A lysine on one strand of the target, a DUF3617 family protein from Pseudocitrobacter faecalis, lies against a cluster of aromatic side chains from the starting nanobody. All structures and binding outcomes here come from computational prediction, not measurement.

Target sequence: MKRVKLAAIFAFTLAGSHSAMALDIQPGEWVRESTGKTTHVCYTEKMVAHLKKISPGNETTKEGCTNKYTKNTDTLLVNETICYKQDTKMHSVVEEKKISDTELRMNIKMDLESGGKKASFNTETVEKFVGKECSEASKGKAQK

Starting nanobody: EVQLVESGGGLVQAGGSLRLSCVASGILYISIPLAWYRQPPGNERDWVATIAGSFISYADSVKGRFTVSRDNAKNTLYLQMNSLEPEDTATYYCWDWQNQIWGQGTLVTVSS

Modelled complex:
Amino acid sequence: MKRVKLAAIFAFTLAGSHSAMALDIQPGEWVRESTGKTTHVCYTEKMVAHLKKISPGNETTKEGCTNKYTKNTDTLLVNETICYKQDTKMHSVVEEKKISDTELRMNIKMDLESGGKKASFNTETVEKFVGKECSEASKGKAQK
Amino acid sequence: EVQLVESGGGLVQAGGSLRLSCVASGILYISIPLAWYRQPPGNERDWVATIAGSFISYADSVKGRFTVSRDNAKNTLYLQMNSLEPEDTATYYCWDWQNQIWGQGTLVTVSS
């Protein structure tokens, strides 16, 4: 009897009123490219399964920041973060979009006010599928 | 997931200089706002500086003495501290606005 409450997945409480739609990521090794930098990451089956428990609309608060997932469909996951901490206000929207079974795009749009100064940023990261088996490096073993 | 590790703290005489490092493990670091905070003994954490891309902002108490910089190839944030005063004694923390994560801190002690 598996009472895997959505509570077992902290950011993803009890939504489950219907077959939850969730960003459909193929588990395995992916390569990320951003601003001339390449990194390998492993999306495990456990990580991918956690996406199915994300319920849009619920807010969580941590360290002066409020997080809310605003969308979670088979092709799109959107997270909004608003922070107020001392002399800084930050508002970000992170969008993870499935382009195909082997390509994802992550976009981060951010507005920042700190020490009386304002800035806005927009960055994009392309992620491409490498294969079903994760290399030891992609599993976080940086010191091979 | 992002992990922050500060280093470079130590004991230094007033008027001296010290450079702190914050190494981050994460691939979206270029545009993500990072900040330095400090916690003097027995006090709350105070904001020191924020950096995001070319944007930099400093607390008034450190302007002209402290400089932040960022080495994107090493995923490292630096805080160059010059003309140190005993009032700069604190544990210095790196903060990631996007992931809401603190580093473990590095202690700076400035002796008179």

Numbering runs sequentially along each chain, without an antibody scheme. Changes are always in the binder, and each trial is compared with the template, the best design so far.

## Trial 1

Q: What follows from Ile30Gly, Ile32Pro and Ser57Thr?

A: Predicted binding is reduced. In CDR1, Gly30 loses isoleucine's packing against target Thr35, while position 32 still has no steady contact. In CDR2, Thr57 stays against target Ser114 but lacks serine's hydrogen bond to its backbone. Binder Thr50 also releases Ser114, suggesting that this polar cluster is easily disturbed.

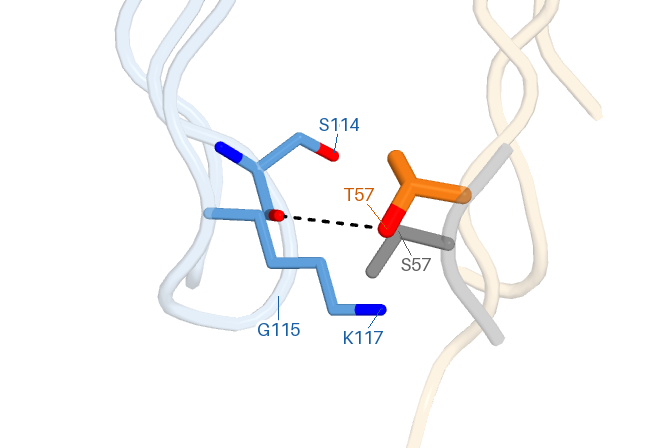
Ser57Thr beside target Ser114, Gly115 and Lys117, with the old side chain gray, the new one orange and target residues blue. Throughout, dashed lines are the polar contacts of just the one model drawn; the text follows the consensus of the predictions, so the two can differ.

## Trial 2

Q: How do Ile27Asp, Ile56Ala and Trp97Gly fare?

A: Predicted binding is sharply reduced, and no reliable pose emerges. Ile27 only grazed the target, and Ile56 bonded through its backbone. Trp97 in CDR3, however, covered target Cys83, Lys85, Thr88 and Met90, making its lost ring the likeliest cause.

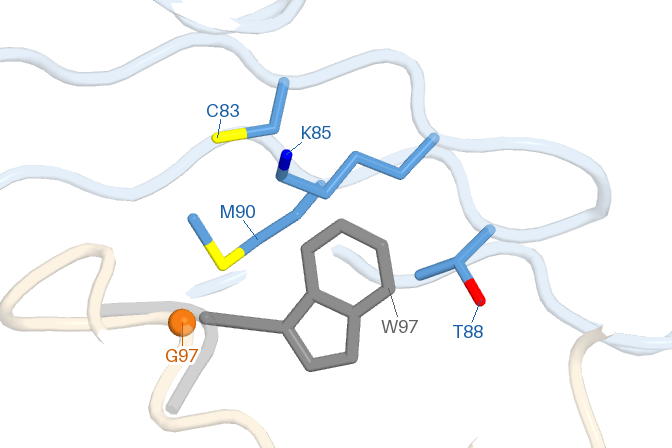
Trp97Gly with target Cys83, Lys85, Thr88 and Met90.

## Trial 3

Q: What about Leu28Tyr with Pro33Gln?

A: The pair reduces predicted binding. The binder shifts, and position 28 gains a backbone hydrogen bond to target Arg32. Gln33 keeps proline's contact with target Met110 but not Leu112. A polar amide may suit these greasy neighbors poorly.

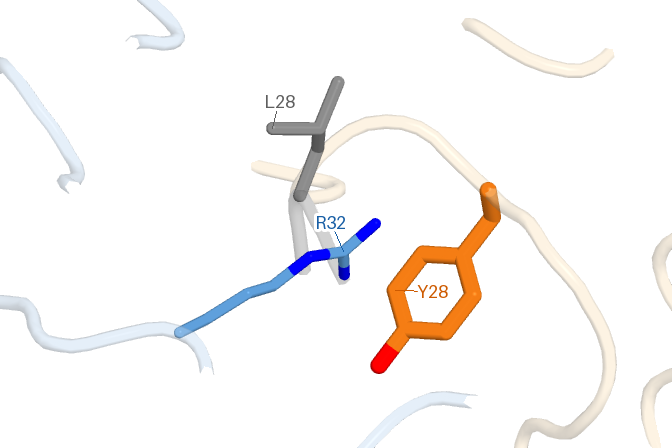
Leu28Tyr near target Arg32, with the old binder laid onto the new pose.

## Trial 4

Q: What do Leu28Met and Gln100Asn do?

A: They greatly reduce predicted binding, leaving no dependable pose. Leu28 had little contact, whereas Gln100 lay against target Cys65 and hydrogen-bonded to Asn67. The shorter asparagine may not reach, though its effect is not isolated.

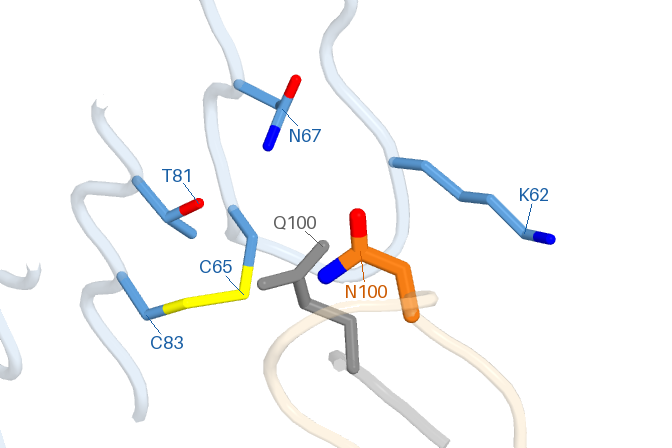
Gln100Asn with target Lys62, Cys65, Asn67, Thr81 and Cys83.

## Trial 5

Q: What happens with Pro33Ala alone?

A: Predicted binding is improved. Alanine keeps the contact with target Met110 and gives up Leu112. Meanwhile binder Ile32 settles against target Ile108 and Met110, and binder Tyr29 reaches target Val94. Removing proline's constraint probably lets CDR1 fit this hydrophobic surface. Ala33 enters the template.

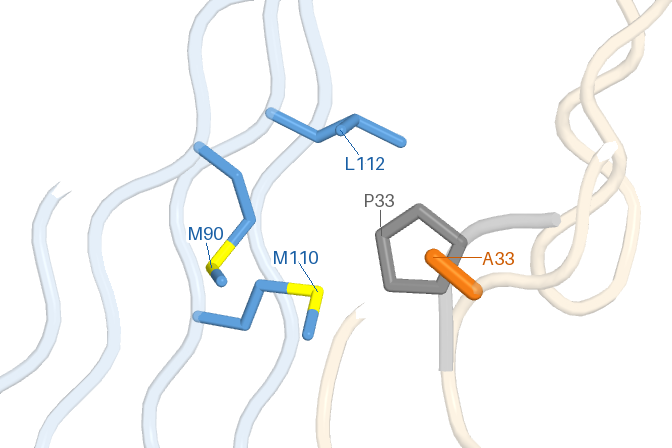
Pro33Ala with target Met90, Met110 and Leu112.

## Trial 6

Q: How does the template respond to Ile30Phe and Ser57Thr?

A: Predicted binding is much reduced. Ile30 only brushed target Thr125, and Phe30 finds no steady partner. Thr57 trades the hydrogen bond to target Ser114 for contact with Lys117, whose bond to the backbone of binder Ile56 disappears. Threonine's extra methyl may crowd this spot.

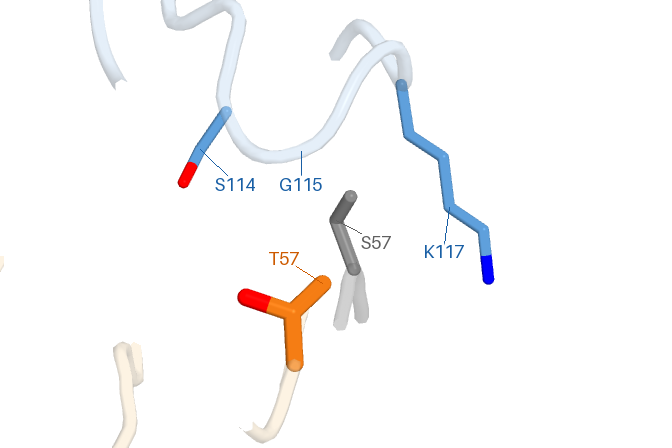
Ser57Thr with target Ser114, Gly115 and Lys117.

## Trial 7

Q: What comes of Leu28Val, Ile30Val and Ile32Gly?

A: Together they reduce predicted binding. Val28 retains a backbone bond to target Arg32, and position 30 had little contact to lose. Gly32 abandons isoleucine's packing on target Ile108, Met110 and Phe121, probably the main cost.

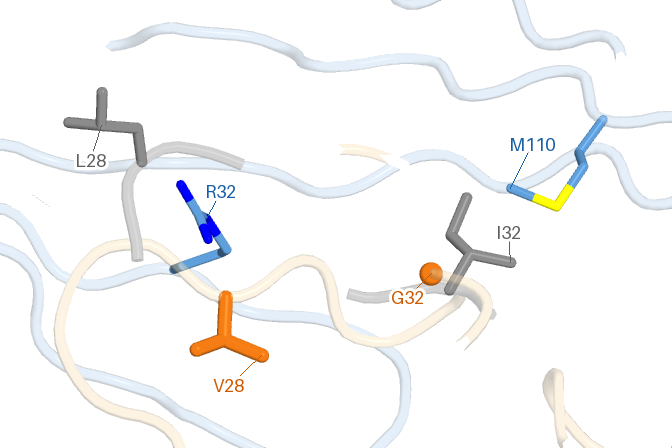
Leu28Val and Ile32Gly near target Arg32 and Met110, with the old binder laid onto the new pose.

## Trial 8

Q: What is the effect of Gly53Pro with Trp97Phe?

A: This combination improves predicted binding. Pro53 in CDR2 rests on target Phe121, where glycine made no steady contact. Phe97 covers the same target residues as tryptophan, so a smaller ring appears sufficient. The pose shifts, adding hydrogen bonds from binder Thr50 and Gln98 to target Thr88 and Asn67, respectively. Neither change can be credited alone, and both are carried forward.

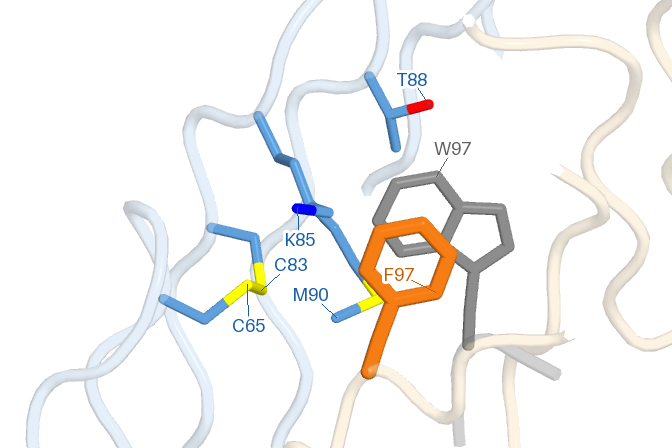
Trp97Phe with target Cys65, Cys83, Lys85, Thr88 and Met90.

## Trial 9

Q: Where do Ile30Glu and Thr50Gln lead?

A: Predicted binding is strongly reduced. Ile30 sits on target Asn79 and Val94 in this template, but glutamate leaves them and only skims Arg32, Met106 and Ile108. A charge is plausibly unwelcome on this largely nonpolar surface. Gln50 keeps the bond to target Thr88 but loses Ser114.

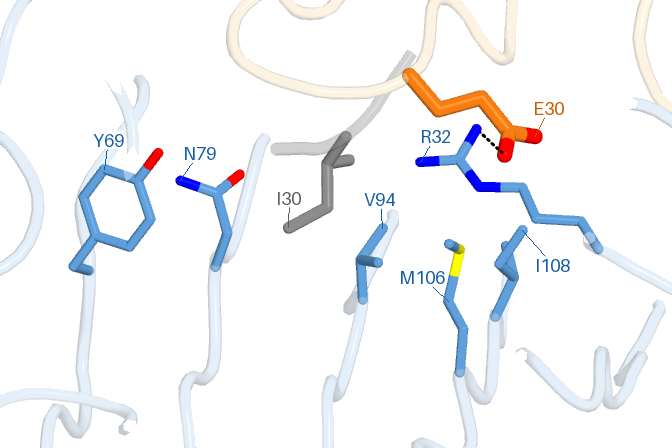
Ile30Glu with target Arg32, Asn79, Val94, Met106 and Ile108.

## Trial 10

Q: What results from Tyr29Val, Ile30Ser and Gln98Lys?

A: There is a large reduction in predicted binding. The smaller Val29 loses tyrosine's packing on target Met47 and Leu51, and Ser30 lets go of target Asn79 and Val94. Lys98 lacks glutamine's hydrogen bonds to target Asn67 and Ser92, and the pose moves. Any of these losses could matter.

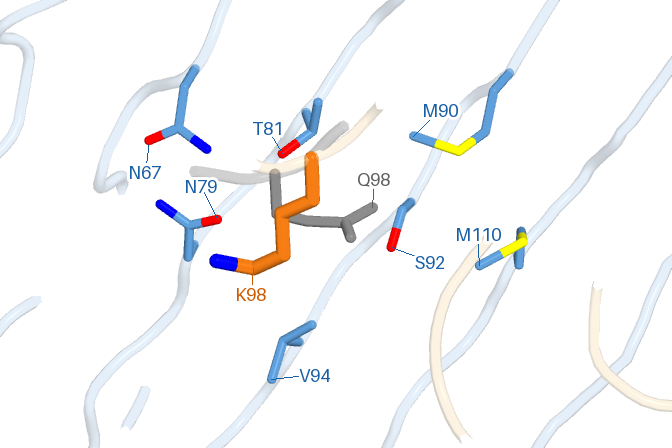
Gln98Lys with target Asn67, Asn79, Met90 and Ser92.

## Trial 11

Q: What does Ile27Asn do by itself?

A: Predicted binding is essentially unchanged. Isoleucine had no steady contact, while asparagine hydrogen-bonds to target Thr44. A backbone bond from binder Arg45 to target Gln86 disappears, perhaps offsetting the gain. The template keeps Ile27.

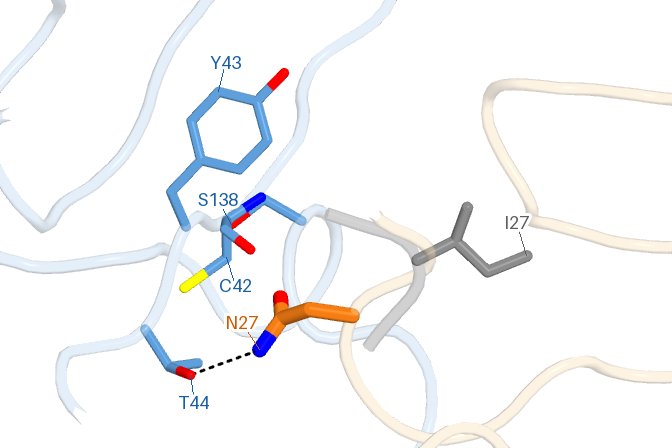
Ile27Asn with target Cys42, Tyr43 and Thr44.

## Trial 12

Q: How do Leu28Ile, Ile30Phe and Gln100Met fare together?

A: Predicted binding is improved. Ile28 gives up leucine's packing on target Tyr43 and Leu51, but Phe30 extends beyond target Asn79 and Val94 to Tyr69, Leu77, Glu96 and Met106. Phenylalanine found no partner in trial 6, so its fit seems to depend on the surrounding design.

Met100 exchanges glutamine's side-chain hydrogen bonds for broader packing along target Thr60, Lys62, Cys65, Thr66 and Asn67, keeping a backbone bond to Lys62. Greater surface burial may explain the gain. All three changes join the template.

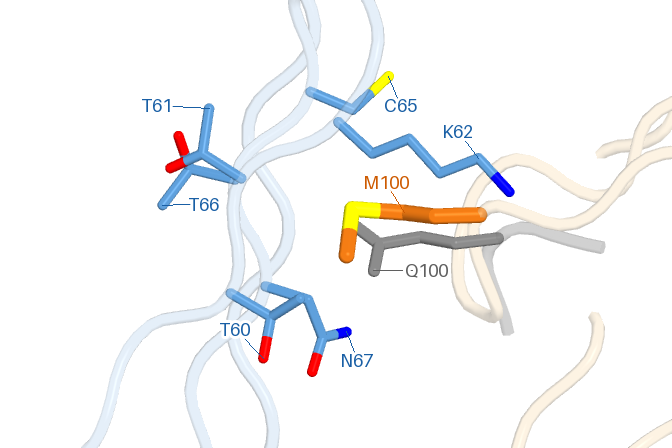
Gln100Met with target Thr60, Lys62, Cys65, Thr66 and Asn67.

## Trial 13

Q: What follows from Tyr29Phe?

A: Predicted binding stays about the same. Removing the hydroxyl ends hydrogen bonds to the backbone of target Met47 and Leu51, but the ring still lies against both, plus His50 and Ile54. The ring seems to matter more, although new contacts from binder Ser25 and Gly26 to target Ala142 may compensate. Tyr29 stays.

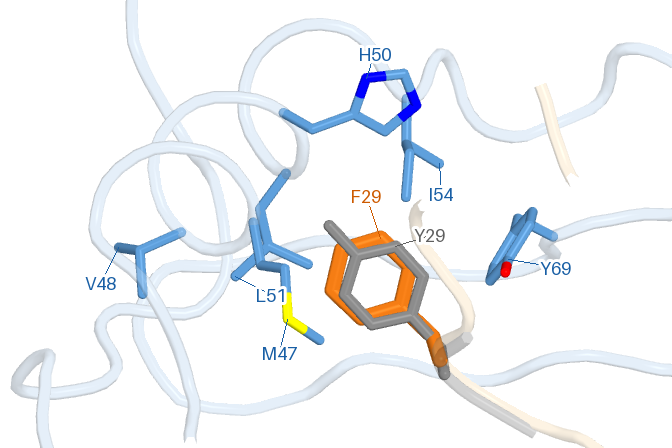
Tyr29Phe with target Met47, His50, Leu51 and Ile54.

## Trial 14

Q: What about Ile28Phe with Phe55Leu?

A: These changes reduce predicted binding. Position 28 remains peripheral, yet binder Tyr29 loses its hydrogen bonds and Ile27 leaves target His50. Leu55 in CDR2 keeps target Leu112 and Lys117 through Ala119, but not Ser114. Either a disturbed CDR1 or the missing ring could be responsible.

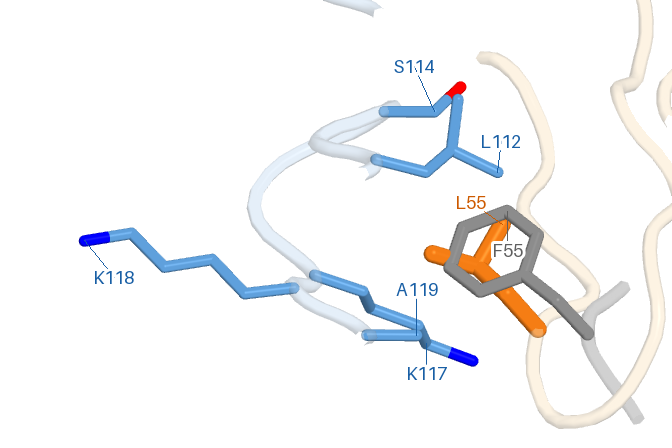
Phe55Leu with target Leu112, Ser114, Lys117, Lys118 and Ala119.

## Trial 15

Q: What happens with Ile32Tyr and Phe55Ser?

A: Predicted binding is reduced. Tyr32 keeps target Val94 and Ile108 but swaps Met110 for Met106. Ser55 only grazes target Leu112 and Ala119, apparently too small to cover the surface that phenylalanine did.

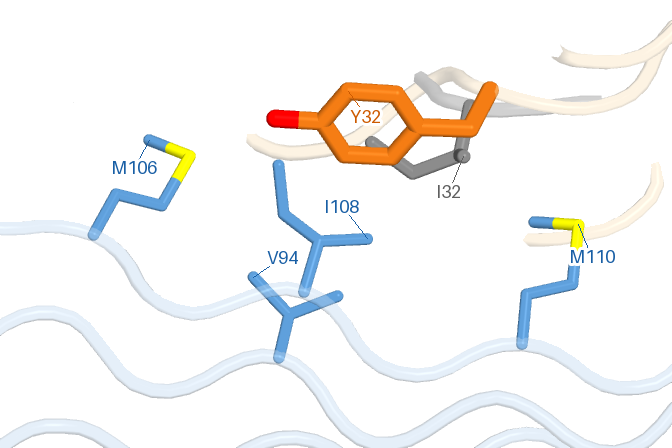
Ile32Tyr with target Val94, Met106, Ile108 and Met110.

## Trial 16

Q: How does the template take Ile27Leu, Tyr29Phe and Phe55Leu?

A: The result is reduced predicted binding. Leu55 retains phenylalanine's partners, but Leu27 largely leaves target Lys46, Met47 and His50. Phe29 moves from that helix to target Tyr69, Leu77 and Asn79, which binder Phe30 vacates. Tyr29Phe alone caused no such move, so the rearrangement probably depends on the accompanying changes.

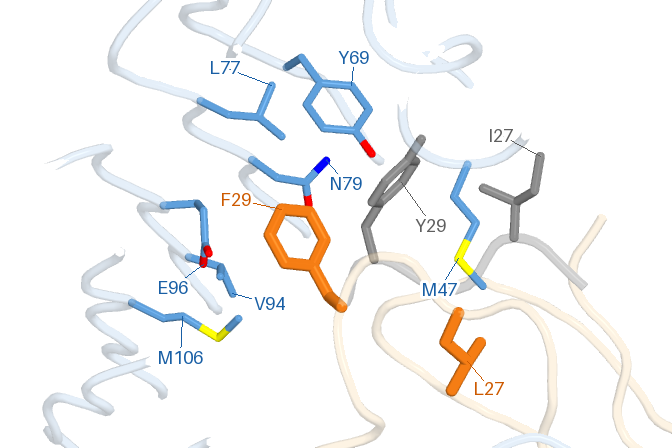
Tyr29Phe and Ile27Leu with target Met47, Tyr69, Leu77 and Asn79.

## Trial 17

Q: What do Ile32Tyr, Ala52Tyr and Phe97Gly do?

A: They reduce predicted binding severely. Gly97 no longer covers target Cys83, Lys85, Thr88 and Met90. Tyr52, where alanine made little contact, reaches target Thr88, Met90 and Leu112. The pose shifts, and Tyr32 leaves target Val94 and Met110 for Phe121 and Thr123. As in trial 2, losing the ring at 97 is a likely contributor.

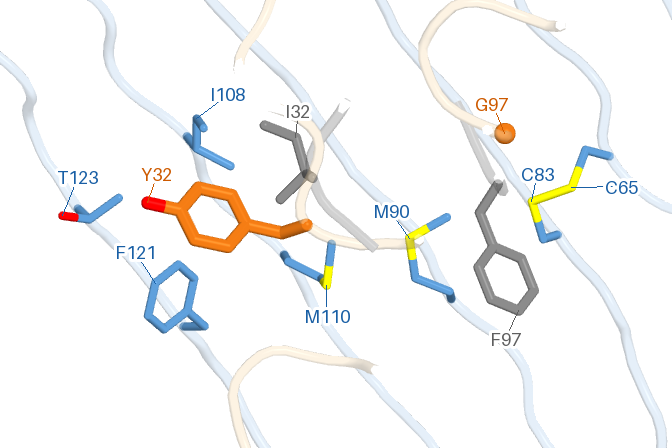
Phe97Gly and Ile32Tyr with target Cys83, Met90, Ile108, Phe121 and Thr123.

## What this target wants

The best design comes from trial 12 and carries Leu28Ile, Ile30Phe, Pro33Ala, Gly53Pro, Trp97Phe and Gln100Met. Its modelled interface is confident, and predicted binding is greatly improved over the start.

Final nanobody: EVQLVESGGGLVQAGGSLRLSCVASGIIYFSIALAWYRQPPGNERDWVATIAPSFISYADSVKGRFTVSRDNAKNTLYLQMNSLEPEDTATYYCWDFQNMIWGQGTLVTVSS

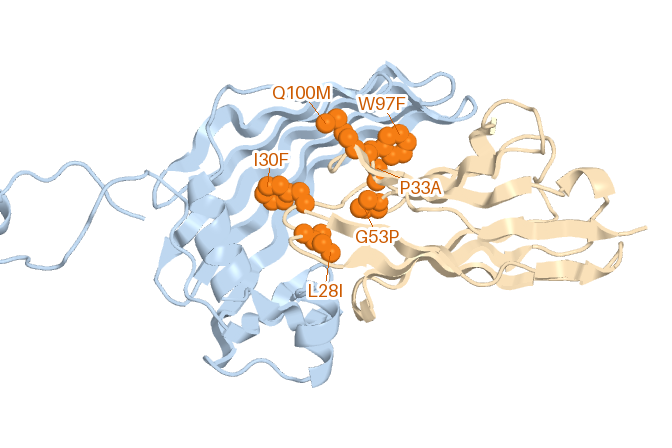
The final complex, with the target pale blue, the binder pale orange and side chains differing from the start as orange spheres.

The predictions favor broad hydrophobic coverage. In CDR1, that means a ring at 29 against the target's Met47 helix, phenylalanine at 30 near target Tyr69 and Val94, isoleucine at 32 on target Ile108 and Met110, and alanine rather than proline at 33. In CDR2, they favor Pro53 against target Phe121 and Phe55 along target Leu112 and Lys117. In CDR3, they favor an aromatic at 97, joining binder Tyr37 and Trp95 around target Lys85, and a long side chain such as methionine at 100.

The favored designs also keep polar contacts: binder Thr50 and Ser57 with target Ser114, and binder Gln98 with target Asn67 and Ser92.

The predictions argue against glycine at 32 or 97, small or charged residues at 30, shrinking 55, threonine at 57, lysine at 98 and asparagine at 100. These warnings all come from combined changes, so each is an inference.